Designing a nanobody against a gammaproteobacterial PIN domain

A surface of helices and short loops poses two chemical problems at once. Its nonpolar side chains can be shielded from water only by partners of complementary shape, while its exposed backbone groups need new hydrogen bonds if they are to give up their water. The site considered here, on a PIN domain-containing protein from Gammaproteobacteria, offered both kinds of chemistry to a nanobody (VHH).

Target sequence: MIHFDTNALIALPHWARAGHPLVKRVVQGEAAAVCAAVWYEYLLGPLADGESELAHAFLSGRVEPMLEEDAVLGAELFNAAGRRRTLRTDALIAAAAIRAGADFVTLNVTDFQPFVVHGLRLVPASLA

Starting nanobody: EVQLVESGGGLVQAGGSLRLSCVASGIDIRDYIMAWYRQPPGNERDWVATILPDFTYYADSVKGRFTVSRDNAKNTLYLQMNSLEPEDTATYYCWDQYNNIWGQGTLVTVSS

In silico complex, binder last:
């Protein structure tokens, strides 16, 4: 299972064209998903024609709901990371990825690094 | 209910060509990842090809010889297989990844 952050989902058309290793994992049958917070951020756009259709097909429609347990863990992650305002949404996104037991893909590795000690599995920094 | 029906398999000489079809019902194939897999006799299913909106992907063993495509109006997935080799002998399946639905398969036999 792979969970995508918003900026990784925005990069998808480029990665698909290039045959990026993460795209290859998904097209060979590994499940890909986002949490609803990511999908919301993605749809705020602007998006070019066909971008959201590609993303939705790539995810096979797996937009996971936010659950009460994501709020609980997300708050714990946020508080443990020093209550930085810039991490409010990132902590919730991380909580959903941890609940899914997913590899987490983001272009903003620095912001998610504080959550690794709490069970977040980041894709390596090279996005390789 | 989702159904996938493969056809077009048969016996072909090495170097020959075949076109497989997969007719889908109960889904719109535009909305999902669609894939071809194959199961050689006595072996596990191997990935062959995947199609997304605007993109296609191939296993290294078939790249340049096989082409996946679809006709959205007919809700049909295709696999054009050229320069067939005896190692391509398998039952070929189409797959809807989201619903985890497989077709019944179509047998391709490539003779030397």

Residues are numbered sequentially along each chain, without an antibody numbering scheme. All structures and effects described here were computed, so each verdict reflects a prediction and none an assay.

In the starting model, the nanobody's CDR2 residues L52, P53, F55 and Y57 covered a largely nonpolar helical patch formed by target A16, R17, V23, V27, L54, A57 and F58. I33 of CDR1 also rested on target F58. Nanobody Y37, W47, T50, Y57 and Q97 made hydrogen bonds to the target backbone, and CDR3 lay along the loops at target G29, E30 and S60. Each mutant was made from the current lead, initially this design, and compared with it.

P53V, in CDR2, was predicted to boost binding greatly. The proline had packed against target L54 and A57. Valine kept the contact with L54, while the neighboring nanobody L52 took up the one with A57. Because proline restricts the backbone, its replacement may have let the loop settle more comfortably against the helix while staying nonpolar. This mutant became the current lead.

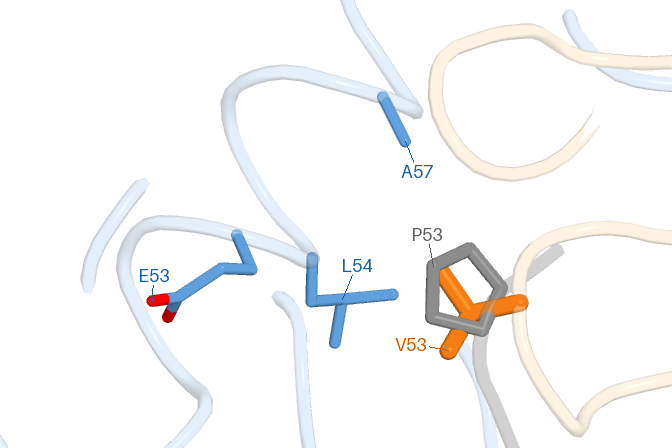
P53V near target E53, L54 and A57, with the old side chain in gray, the new one in orange and target residues in blue. In every panel, a dashed line is a polar contact in that particular model; some don't hold up in repeat predictions, and the text doesn't count them.

With Y98K, in CDR3, predicted affinity rose. Tyrosine and lysine both packed against target S60, and no salt bridge appeared, so the contacts did not explain the gain. A flexible, charged side chain may simply have suited this polar loop better than an aromatic ring. K98 was carried forward.

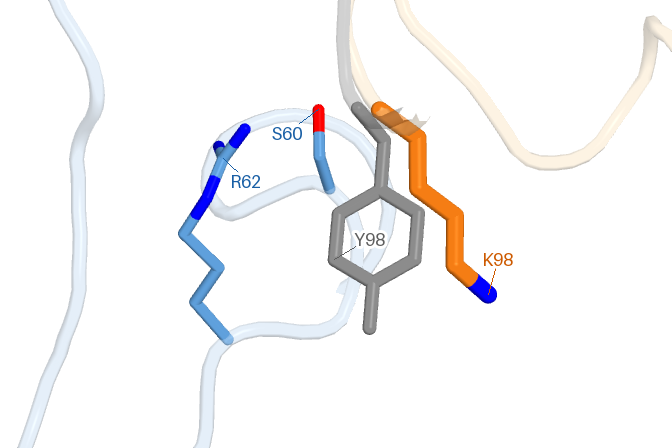
Y98K beside target S60 and R62.

The CDR2 mutation T50F was predicted to destabilize the complex severely. Threonine had both packed on target V27 and hydrogen-bonded to its backbone, and with phenylalanine the nanobody could no longer be placed reliably. The ring has no hydroxyl and probably needed more room than the site allowed. T50 was retained.

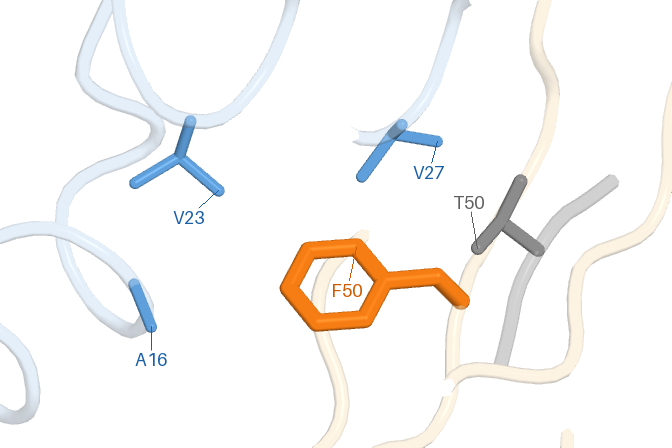
T50F with target A16, V23 and V27.

For F55K+Q97H, the predicted effect was strongly negative. In CDR2, F55 had lain across target A16, R17 and L54, whereas lysine only grazed R17, a residue of like charge. In CDR3, histidine preserved the hydrogen bonds that Q97 made in the current lead, to the backbone of target V26 and E30 and, through its own main chain, to R62. It also added packing on G29 and a hydrogen bond to S60. Lost nonpolar packing at position 55 was the likelier cause, although the pair did not separate the two effects. Neither mutation was kept.

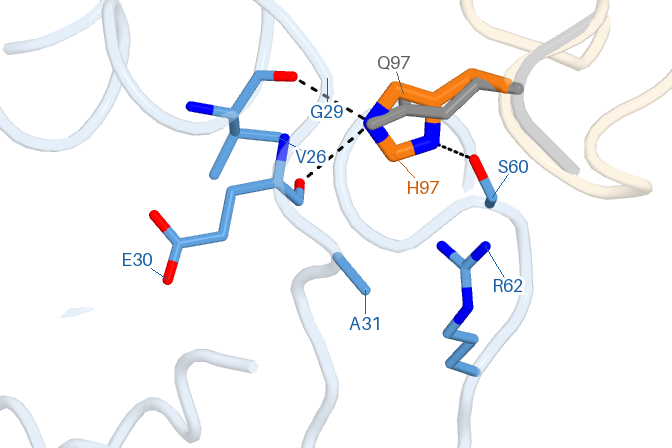
Q97H among target V26, G29, E30, S60 and R62.

Y57W, in CDR2, was predicted to diminish binding. Tryptophan still packed on target V23 and V27, but it exchanged the tyrosine's hydrogen bond to the A16 backbone for a packing contact. Nanobody Q97 gained a hydrogen bond to target S60, which did not make up the difference. The larger indole may have fitted this space less well than a six-membered ring, and the current lead stood.

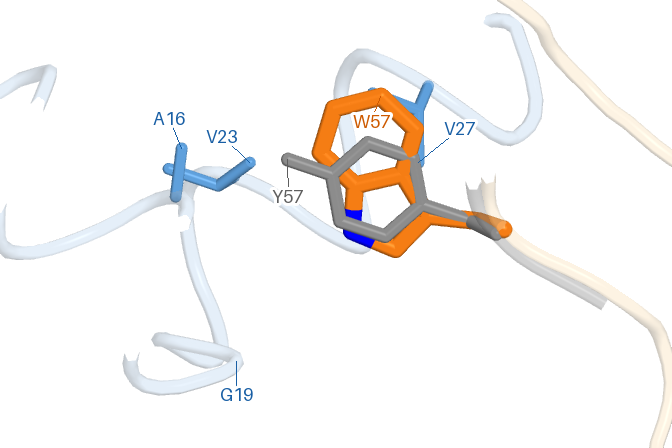
Y57W against target A16, V23 and V27.

Predicted affinity fell with F55V. Valine made only glancing contact with target A16, in place of the ring's packing on A16, R17 and L54, although nanobody Q97 again bonded to target S60. Nonpolar character alone seemed insufficient at position 55, where the side chain apparently needed enough reach to span both helices. The phenylalanine stayed.

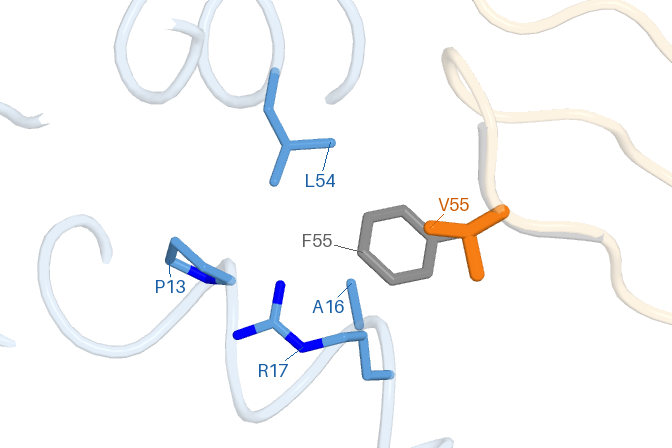
F55V facing target A16, R17 and L54.

V53L+F55W was predicted to diminish binding sharply. Leucine reached target A57 as well as L54, while tryptophan held on to A16 and R17 but lost L54. Enlarging two nearby CDR2 side chains may have crowded the loop against the helix, though the blame could not be assigned to either one. The pair was discarded.

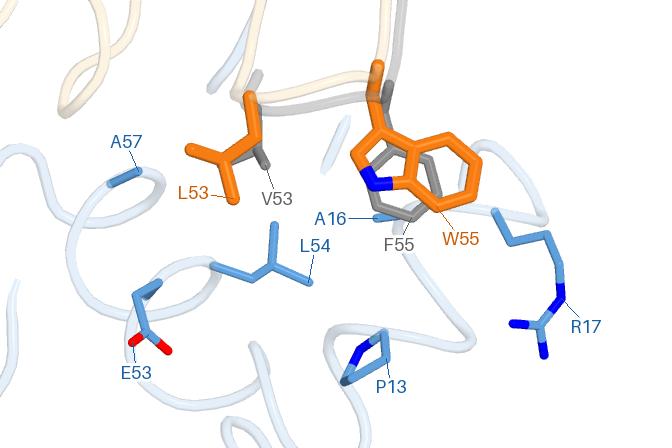
V53L+F55W with target A16, R17, L54 and A57.

F55Y left predicted affinity essentially unchanged. Tyrosine reproduced the packing of phenylalanine on target A16, R17 and L54, and the only addition was the hydrogen bond from nanobody Q97 to target S60. The shared ring appeared to do the work, with the hydroxyl merely tolerated. The current lead kept F55.

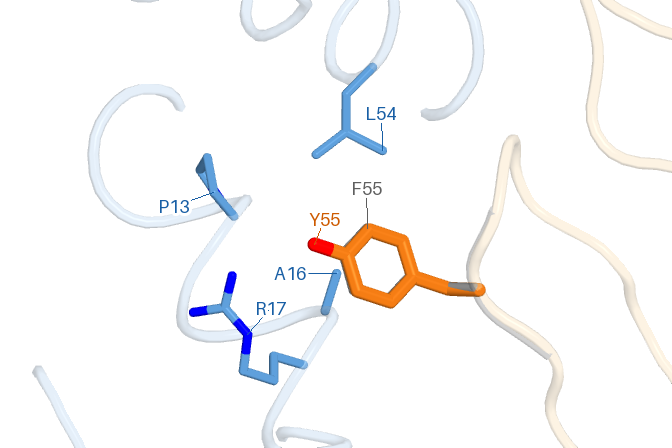
F55Y over target A16, R17 and L54.

D31K+Y57F was predicted to stabilize the complex. In CDR1, aspartate and lysine alike only brushed target A57. In CDR2, phenylalanine kept the packing on target V23 and V27 but gave up the hydrogen bond to the A16 backbone. That bond was therefore apparently dispensable, which also made bulk the more plausible explanation for the tryptophan result. No new contact accounted for the gain, which could have come from the charge reversal, the less polar ring or both. The double mutant became the current lead.

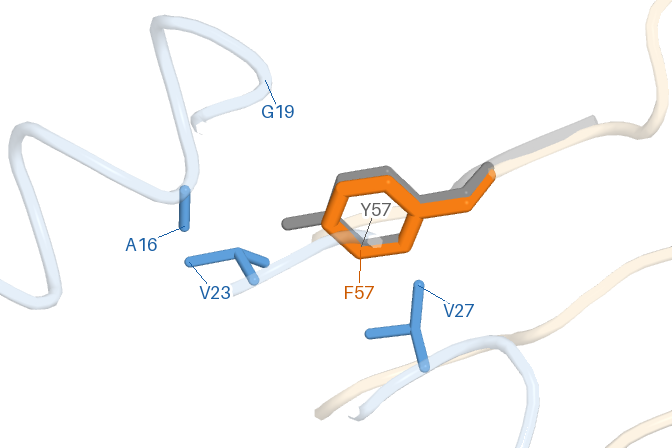
Y57F next to target A16, V23 and V27.

L52T+F55Y had a large negative effect on predicted binding, and no dependable binding pose emerged. Nanobody L52 had packed against target L54, A57 and F58, at the heart of the nonpolar patch. Since F55Y alone had been tolerated in the previous lead, suspicion fell on threonine, which is shorter and more polar than leucine and would cover these residues poorly. Both mutations were dropped.

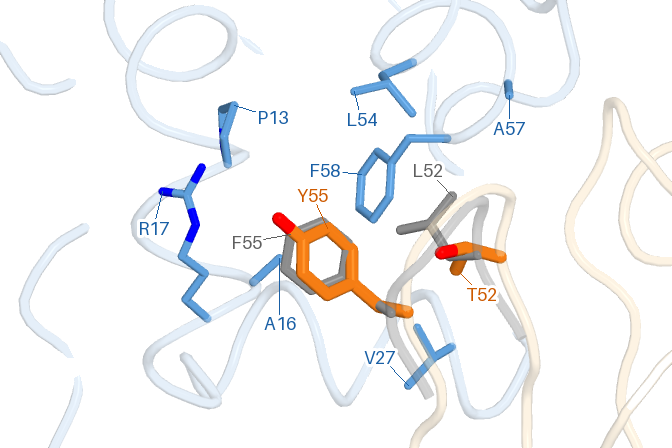
L52T+F55Y with target A16, R17, L54, A57 and F58.

I33F+T50L was predicted to destabilize the complex greatly, again leaving the nanobody's position uncertain. I33 in CDR1 had packed on target F58, and T50 had gripped target V27 through both packing and a hydrogen bond. Leucine, like phenylalanine before it, made position 50 larger and removed its hydroxyl. The same difficulty may have recurred, but crowding by the new ring at position 33 could also have contributed. The current lead was unchanged.

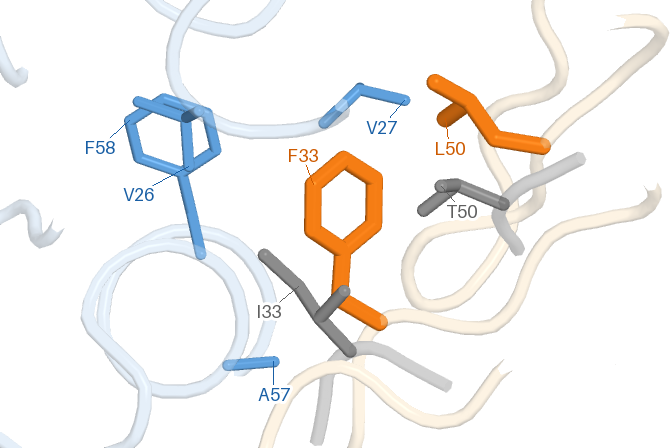
I33F+T50L near target V26, V27, A57 and F58.

Y32I+F57Y made little difference to predicted binding. In CDR1, Y32 had packed on target S60, whereas isoleucine just skimmed target A57. Tyrosine at nanobody position 57 restored the hydrogen bond to target A16 and kept the packing on V23 and V27. Either both changes were minor or they offset each other, and neither was adopted.

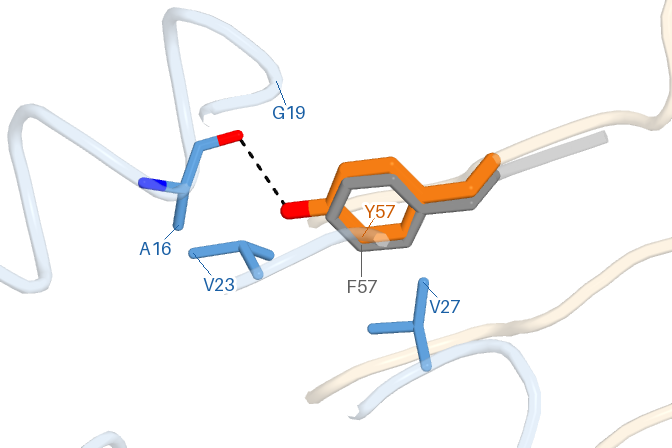
F57Y alongside target A16, V23 and V27.

The predicted effect of Y32D was likewise neutral. Aspartate lost the tyrosine's contact with target S60 and found no lasting partner. Elsewhere, nanobody Q97 gained packing on target G29, and framework W47 lost its hydrogen bond to the target V27 backbone. Tolerance of so drastic a substitution suggested that position 32 was peripheral. Y32 remained in the current lead.

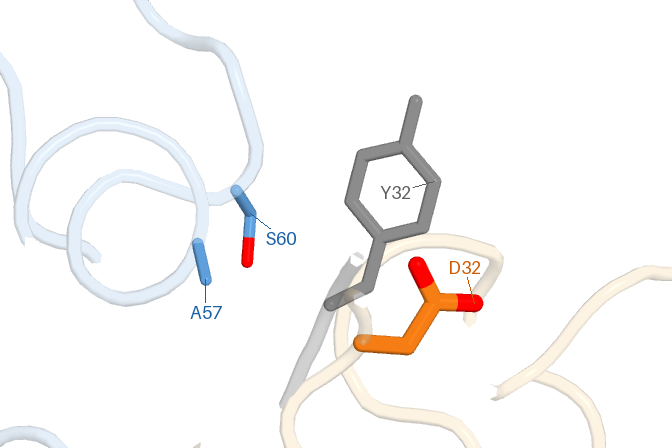
Y32D near target A57 and S60.

Q97N was predicted neither to boost nor to diminish binding appreciably. In this lead, glutamine hydrogen-bonded to the backbone of target E30. The shorter asparagine bonded instead to target S60 and R62, with its main chain also engaging R62. More hydrogen bonds brought no predicted advantage, perhaps because exposed polar groups bond about as well to water. Q97 was kept.

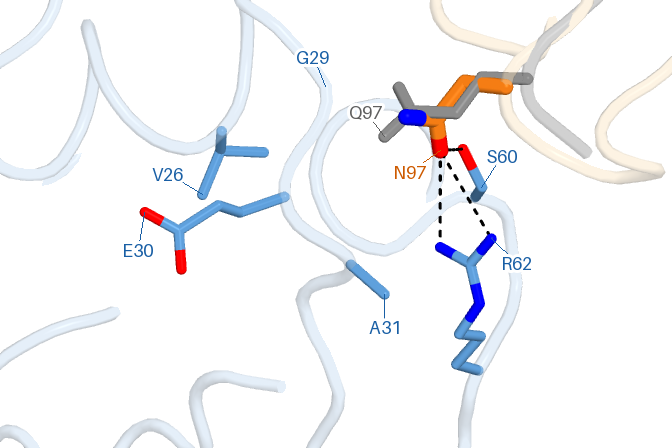
Q97N among target E30, S60 and R62.

F55Y, now made in the lead carrying K31 and F57, again left predicted affinity about level. Both rings packed on target A16, R17 and L54, and F55 stayed. Because this was the background used for L52T+F55Y, the result strengthened the inference that L52T had caused that mutant's large predicted loss.

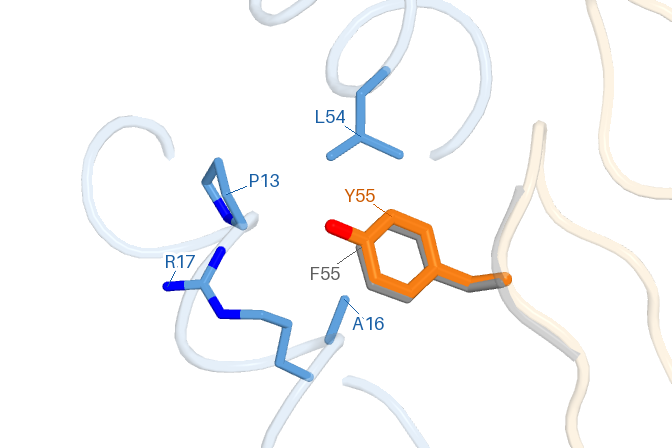
F55Y with target P13, A16, R17 and L54.

For F57Y+Q97N, the predicted stability of the complex hardly moved. Tyrosine regained its hydrogen bond to target A16, and asparagine again traded target E30 for S60 and R62. As Q97N alone had been neutral, the hydroxyl at position 57 seemed to matter little in either direction. This hinted that D31K had supplied the earlier gain, although it was never tested alone. The current lead was retained.

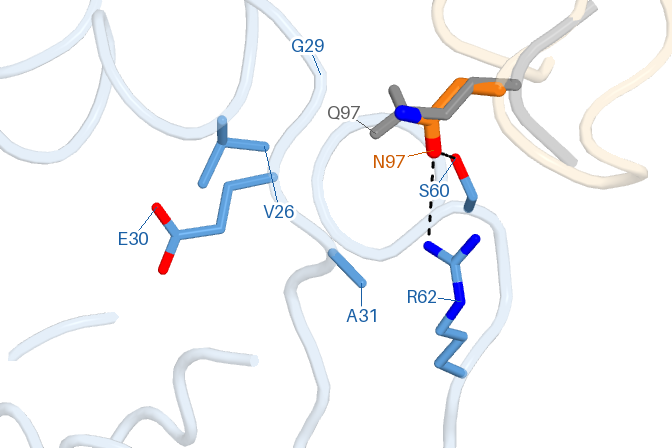
Q97N beside target V26, E30, S60 and R62.

The best design was thus D31K+P53V+Y57F+Y98K. It had a confidently modelled interface and was predicted to bind far better than the starting nanobody.

Final nanobody: EVQLVESGGGLVQAGGSLRLSCVASGIDIRKYIMAWYRQPPGNERDWVATILVDFTFYADSVKGRFTVSRDNAKNTLYLQMNSLEPEDTATYYCWDQKNNIWGQGTLVTVSS

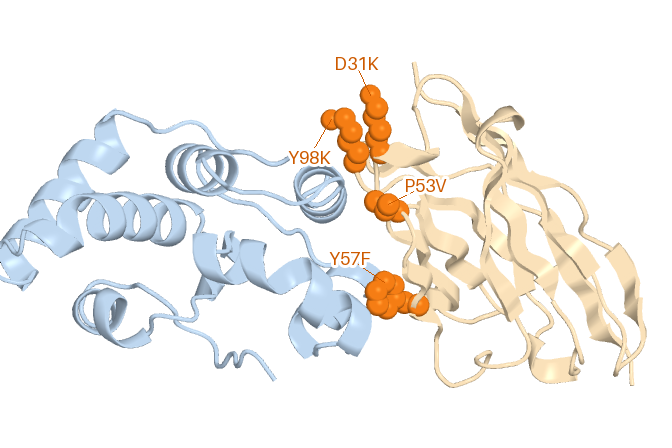
The final complex, with the target in pale blue, the nanobody in pale orange and the side chains that differ from the start as orange spheres.

For this target, the predictions favored a closely fitted nonpolar CDR2. That meant leucine at position 52 against target L54, A57 and F58, valine in preference to proline at 53, and phenylalanine or tyrosine both at 55, spanning target A16, R17 and L54, and at 57, covering target V23 and V27. Position 50 favored the small, hydrogen-bonding threonine beside target V27. Nanobody I33, Y37, W47 and W95 completed the modelled interface, though none was varied alone.

The edges were more permissive. Position 32 tolerated very different side chains, 97 accepted either amide, and lysine was favored at 98 and possibly at 31, although neither lysine made a substantial contact in the final model. The predictions argued against bulk at 50, tryptophan at 57, a short side chain at 55 and, probably, a polar one at 52. Lysine at 55 and joint enlargement of 53 and 55 also appeared only in mutants with much lower predicted affinity. Throughout, fit over the nonpolar patch seemed to matter more than additional hydrogen bonds around it.